# Editing a nanobody against a Desulfobacter maturase-domain protein

The starting design was a nanobody modelled against a group II intron maturase-specific domain-containing protein from Desulfobacter, possibly a single domain of it. Every structure and binding outcome described here was computed, not measured.

Target sequence: MRRSPRSGKWYPHTEPSKRSVERIKATVKRLTHRRRTPISVPNLIDEINYAIQGWSAYFHYKHSTKVLARVKWFTEERVRKHLCVRHKVRTRTNGYKRFSTDFLYNKLYLYRIPTYAKWKRA

Starting nanobody: QVQLVESGGGLVQAGGSLTLSCVASGRTSSIDAMGWFRQAPGKEREFVAAIEWKSGSTNYADSVKGRFTISRDDAKNTVYLQMNSLKPEETAVYYCAASLFDDPVRAEDWYFYWGQGTQVTVSS

Residues are numbered sequentially along each chain, not by an antibody scheme.

The nanobody sat on a mostly helical surface, chiefly through its third binding loop, CDR3. Its Leu100, Phe101, Trp110, Phe112 and Tyr113 covered a largely hydrophobic patch that included target Val41, Pro42, His87, Phe99, Phe103 and Leu108. Binder Asp32 and Asp103 formed salt bridges with target Lys107 and Arg98, respectively. In CDR1, Ser30 also held Lys107, and Arg27 rested on target Tyr109.

Each step edited the best design so far, called the parent.

## 1. Phenylalanine 112 to leucine

This edit weakened the modelled interaction. The ring had lain against target Val41, His87, Phe103 and Leu108, and with leucine the nanobody could not be placed reliably. The smaller side chain probably filled that pocket less well.

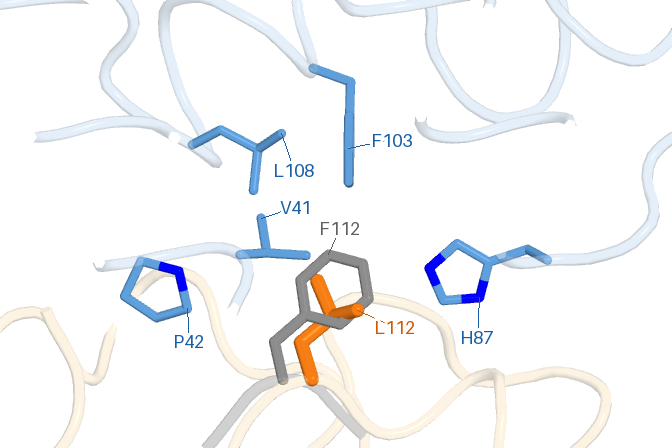
Phenylalanine 112 (gray) to leucine (orange), with target Val41, His87, Phe103 and Leu108 in blue. Each close-up shows one of several predicted models, with close polar atoms joined by dashes; some don't hold up in repeat predictions, and the text doesn't count them.

## 2. Phenylalanine 101 to tyrosine, tyrosine 113 to leucine

The pair gave a poorer predicted binder. Binder Phe101 had touched target Phe99 and Phe103, and Tyr113 had covered target Pro42. No dependable pose emerged, and either the added hydroxyl or the lost ring could have been responsible.

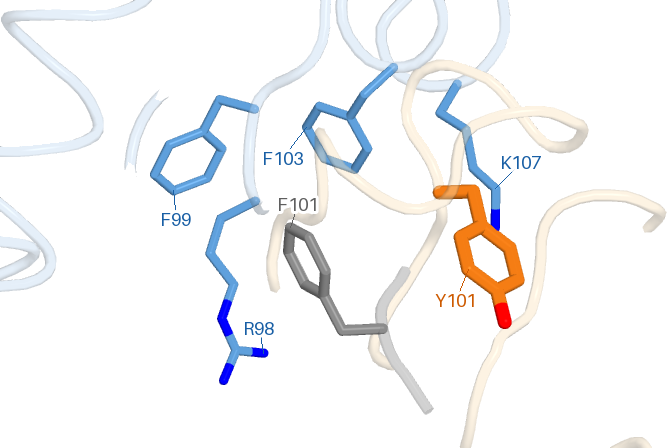
Phenylalanine 101 to tyrosine, overlaid on the parent's pose beside target Phe99 and Phe103.

## 3. Tryptophan 53 to leucine, proline 104 to leucine

The calculation favored this variant, which became the parent. Binder Trp53, in CDR2, had made no steady contact, and Pro104 had only grazed target Arg98. Neither leucine engaged the target, and binder Phe112 lost touch with target Phe103, so the contacts did not explain the gain.

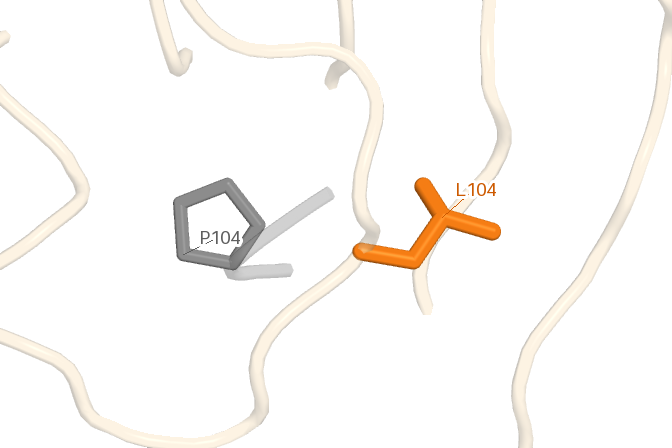
Proline 104 to leucine, with the old binder overlaid on the new pose and no target residue close enough to draw.

## 4. Arginine 27 to tryptophan

With this edit, the nanobody was predicted to bind more weakly. Arginine had leaned on target Tyr109, whereas tryptophan met target Arg70 and Phe74 in a different pose. The large ring may have encouraged a competing, less suitable arrangement.

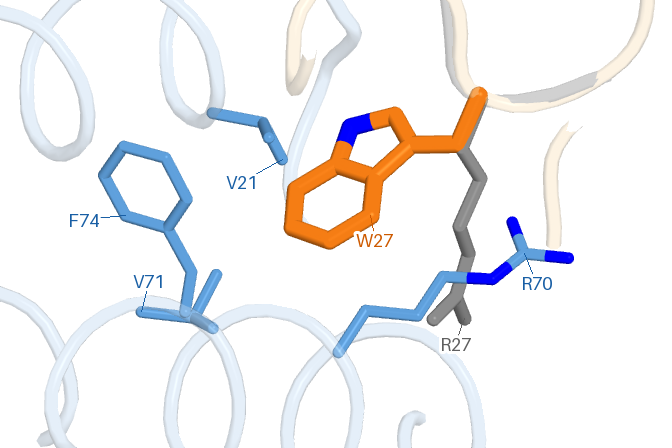
Arginine 27 to tryptophan near target Arg70 and Phe74, with the old binder overlaid on the new pose.

## 5. Leucine 100 to isoleucine

Isoleucine made binding far less likely, by the model. Leucine had nestled against target Phe103, Lys107 and Leu108, with a backbone hydrogen bond to Lys107. The variant had no convincing pose. Isoleucine is the same size but branches nearer the backbone, suggesting that shape mattered here.

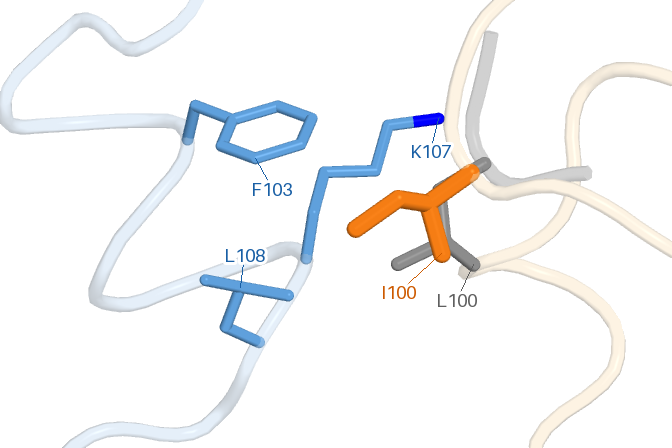
Leucine 100 to isoleucine beside target Phe103, Lys107 and Leu108.

## 6. Phenylalanine 112 to valine

Valine was strongly disfavored by the calculation. The parent's ring had contacted target Val41, Pro42, His87 and Leu108, and without it the nanobody's placement became uncertain. As with leucine, a smaller aliphatic group seemed unable to replace a broad aromatic face.

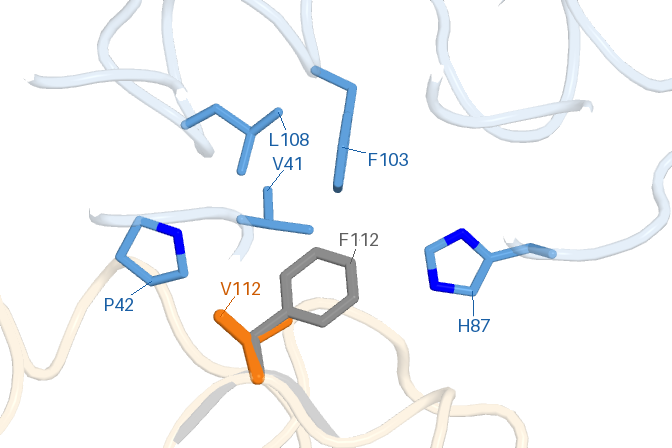
Phenylalanine 112 to valine, overlaid on the parent's pose near target Val41, Pro42, His87 and Leu108.

## 7. Phenylalanine 112 to tyrosine

The modelled interaction grew stronger, and tyrosine was carried forward. It kept the packing against target Val41, Pro42, His87 and Leu108 and added a hydrogen bond to His87, although binder Phe101 lost a contact with target Arg98. The benefit plausibly came from giving the histidine a polar partner while preserving the ring.

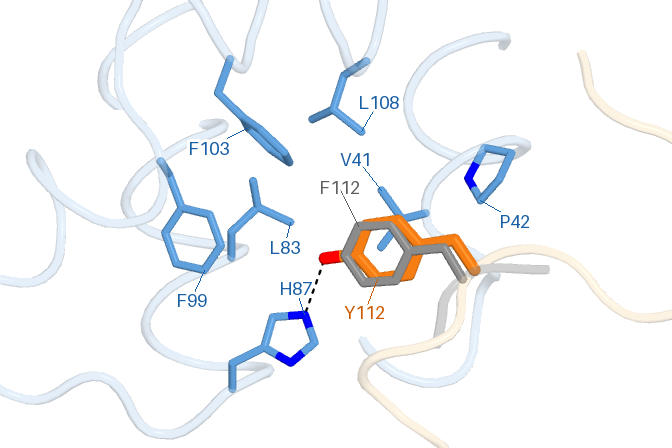
Phenylalanine 112 to tyrosine among target Val41, Pro42, His87 and Leu108.

## 8. Aspartate 103 to threonine, aspartate 109 to threonine

Together these made a much poorer predicted binder. Position 103 lost its salt bridge to target Arg98, while position 109 only brushed target His87 before and after. Binder Ser30 also lost contact with target Tyr109. The broken charge pair was the likeliest cause, though neither edit was tested alone.

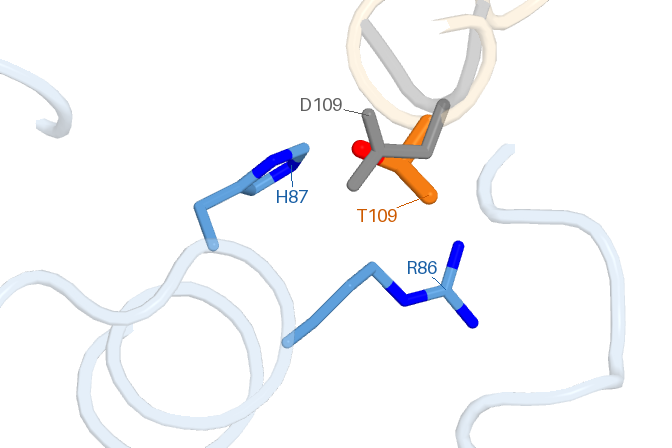
Aspartate 109 to threonine beside target Arg86 and His87.

## 9. Leucine 100 to aspartate

Predicted binding fell sharply with aspartate. Leucine's packing on target Phe103, Lys107 and Leu108 gave way to an unresolved pose. Even with a lysine nearby, burying a carboxylate against hydrophobic residues was probably costly.

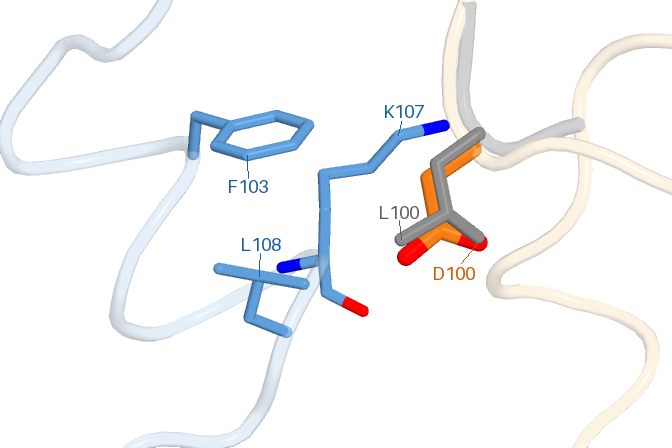
Leucine 100 to aspartate, overlaid on the parent's pose by target Phe103, Lys107 and Leu108.

## 10. Aspartate 102 to serine

The serine variant was predicted to bind more tightly and became the parent. Neither residue made a lasting target contact, which left the gain unexplained. An indirect effect on the shape of CDR3 was one possibility.

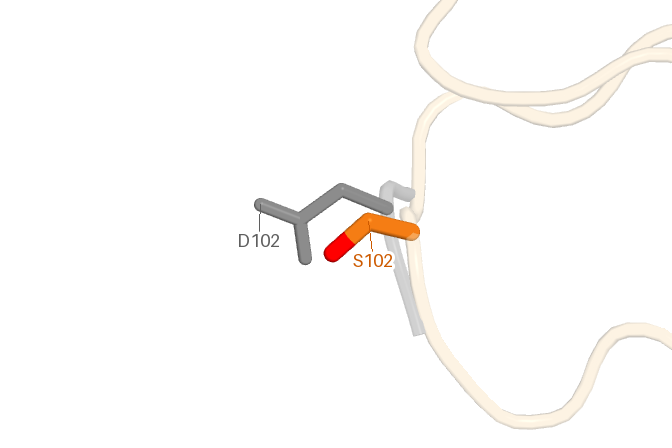
Aspartate 102 to serine, with no target residue close enough to draw.

## 11. Valine 105 to leucine

Predicted binding stayed about the same, so the parent was retained. Neither side chain engaged the target consistently, and the extra carbon apparently had nothing to pack against.

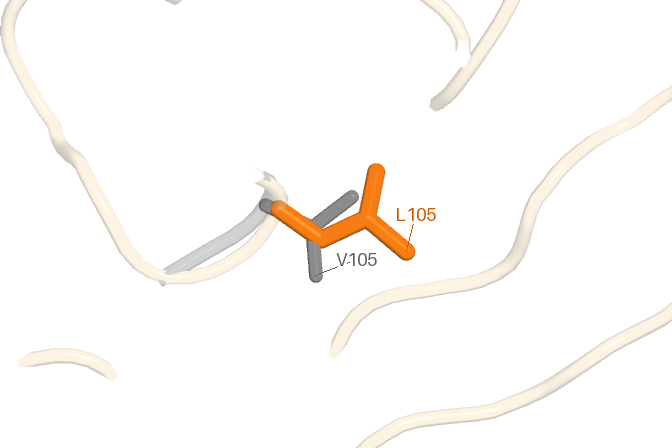
Valine 105 to leucine, with no target residue within drawing range.

## 12. Serine 30 to tyrosine, tyrosine 113 to threonine

By the model, this variant was far less likely to bind. Binder Ser30 had packed against target Lys107 and hydrogen-bonded to it through the backbone, while Tyr113 had covered target Pro42. No reliable pose remained. Crowding at 30 or loss of the ring at 113 could each have contributed.

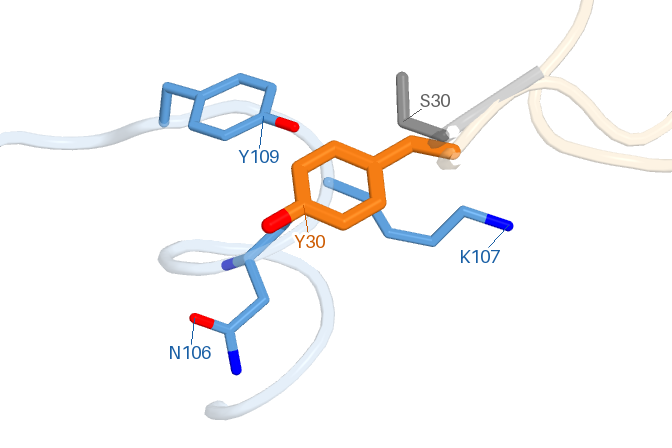
Serine 30 to tyrosine, overlaid on the parent's pose near target Asn106, Lys107 and Tyr109.

## 13. Serine 29 to histidine

The calculation was essentially indifferent to histidine, and the edit was not kept. Serine had only skimmed target Tyr109, and histidine found no steady partner, so little was lost or gained.

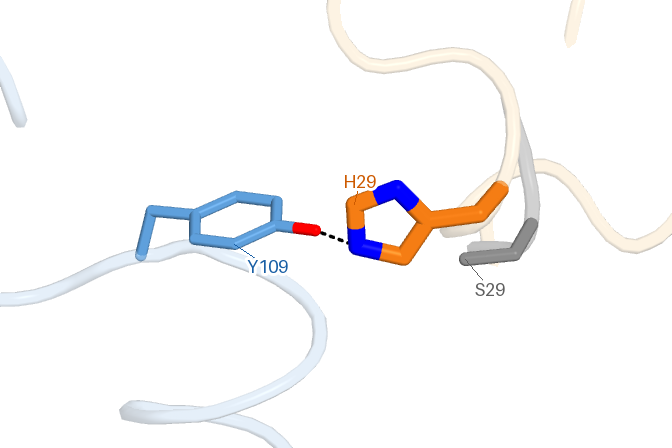
Serine 29 to histidine near target Tyr109.

## 14. Tryptophan 110 to isoleucine

The modelled interaction became much weaker. Tryptophan had spanned target His87, Arg98 and Phe99, whereas isoleucine scarcely reached the first two. A wide indole suits both aromatic rings and arginine's flat charged group, and the smaller residue probably could not cover that surface.

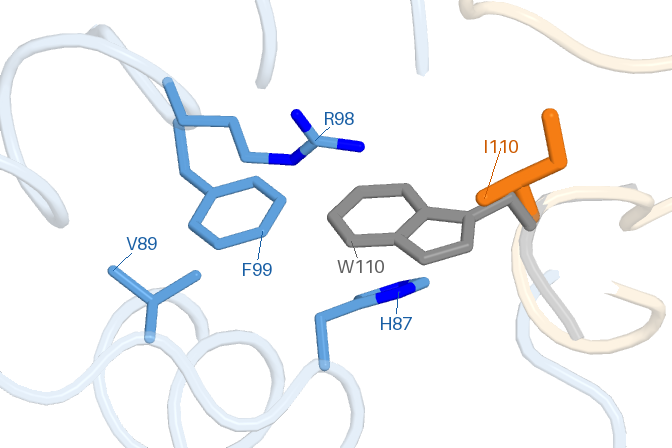
Tryptophan 110 to isoleucine beside target His87, Val89, Arg98 and Phe99.

## 15. Tyrosine 112 to tryptophan

Tryptophan gave a comparable predicted binder, and tyrosine stayed. The larger ring kept the existing contacts, including a hydrogen bond to target His87, and also reached target Leu83, Phe99 and Phe103. Binder Ser30 exchanged one hydrogen bond with target Lys107 for another. A ring able to hydrogen-bond seemed sufficient, with no reward for extra contact.

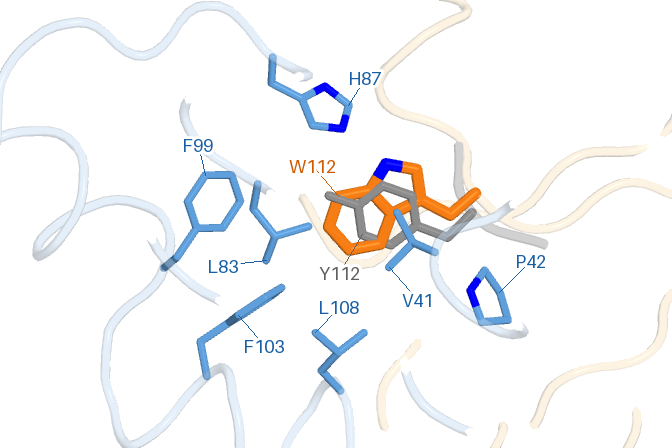
Tyrosine 112 to tryptophan among target Val41, Leu83, His87, Phe99 and Phe103.

## 16. Leucine 100 to glycine, leucine 104 to aspartate

The calculation heavily disfavored this pair. Binder Leu100 had fitted against target Phe103, Lys107 and Leu108, while Leu104 had lightly touched target Arg98. The variant could not be positioned with confidence. Glycine would remove packing and loosen the loop, but its effect was not separated from the aspartate's.

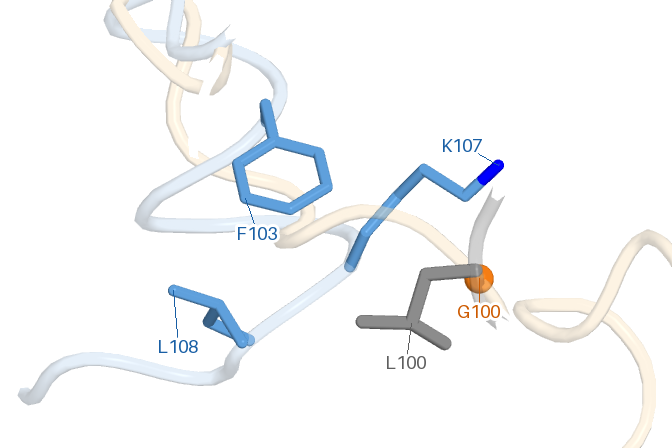
Leucine 100 to glycine, overlaid on the parent's pose by target Phe103, Lys107 and Leu108.

## 17. Leucine 100 to proline

Proline left predicted binding roughly unchanged and was not adopted. Of leucine's partners, it kept only target Phe103. Binder Ser29 gained hydrogen bonds to target Lys107 and Tyr109, while Ser30 traded its earlier Lys107 contacts for a bond to that residue's backbone. These CDR1 adjustments, perhaps with proline's rigidity, may have offset the loss.

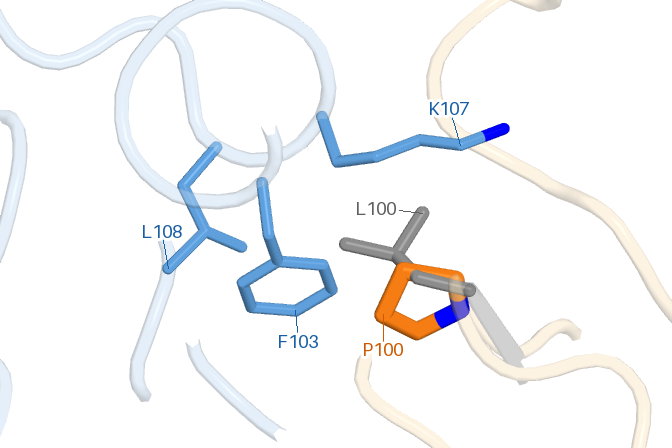
Leucine 100 to proline beside target Phe103, Lys107 and Leu108.

## 18. Phenylalanine 101 to tyrosine, aspartate 103 to valine

This combination was predicted to bind far more weakly. Binder Tyr101 still met target Phe99 and Phe103 but no longer Arg98, and Val103 lost the salt bridge to that arginine. Binder Trp110 also slipped off target Phe99. Losing the hold on Arg98 was a plausible cause, echoing step 8, but Tyr101 had also featured in the setback at step 2.

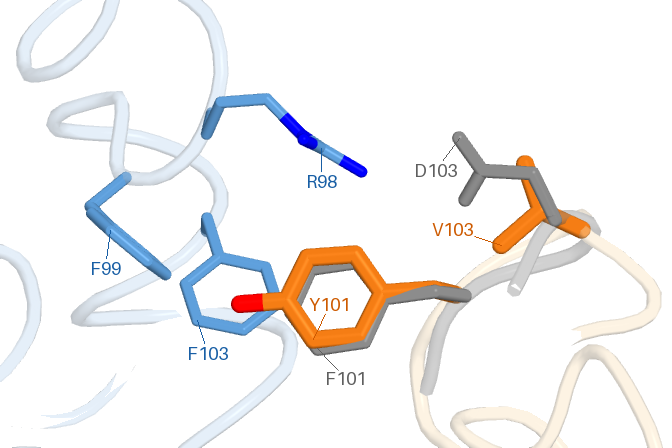
Phenylalanine 101 to tyrosine and aspartate 103 to valine beside target Arg98, Phe99 and Phe103.

## The final design and what the target wants

The best design came from step 10 and was a far better predicted binder than the start. It carried tryptophan 53 to leucine, aspartate 102 to serine, proline 104 to leucine and phenylalanine 112 to tyrosine, and its interface was modelled with confidence.

Final nanobody: QVQLVESGGGLVQAGGSLTLSCVASGRTSSIDAMGWFRQAPGKEREFVAAIELKSGSTNYADSVKGRFTISRDDAKNTVYLQMNSLKPEETAVYYCAASLFSDLVRAEDWYYYWGQGTQVTVSS

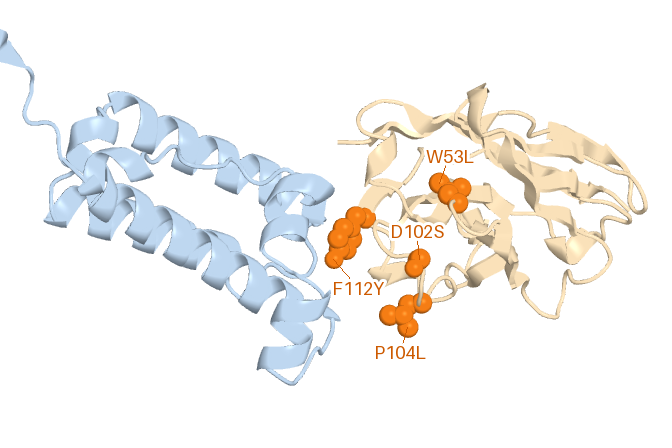
The final complex, with the target pale blue, the binder pale orange and side chains that differ from the start as orange spheres.

The predictions favored an aromatic-rich CDR3 over the target's hydrophobic patch. Binder position 112 did best with a ring that could hydrogen-bond to target His87, either tyrosine or tryptophan. Position 110 preferred broad tryptophan to isoleucine. Position 100 suited leucine and tolerated proline, but hydrophobicity alone was not enough.

Around that core, the best model paired binder Asp103 with target Arg98, held target Lys107 through Ser30 and Asp32, and retained Phe101 and Tyr113. Support for these was less direct, since Asp32 was never edited and the others changed only in pairs. Binder Ser102 and the combination of Leu53 and Leu104 were favored without steady target contacts.

The predictions argued against smaller aliphatic residues at 110 or 112, isoleucine or aspartate at 100, and tryptophan at 27. More tentatively, they discouraged glycine at 100, bulk at 30, tyrosine at 101, and removing either the charge at 103 or the ring at 113.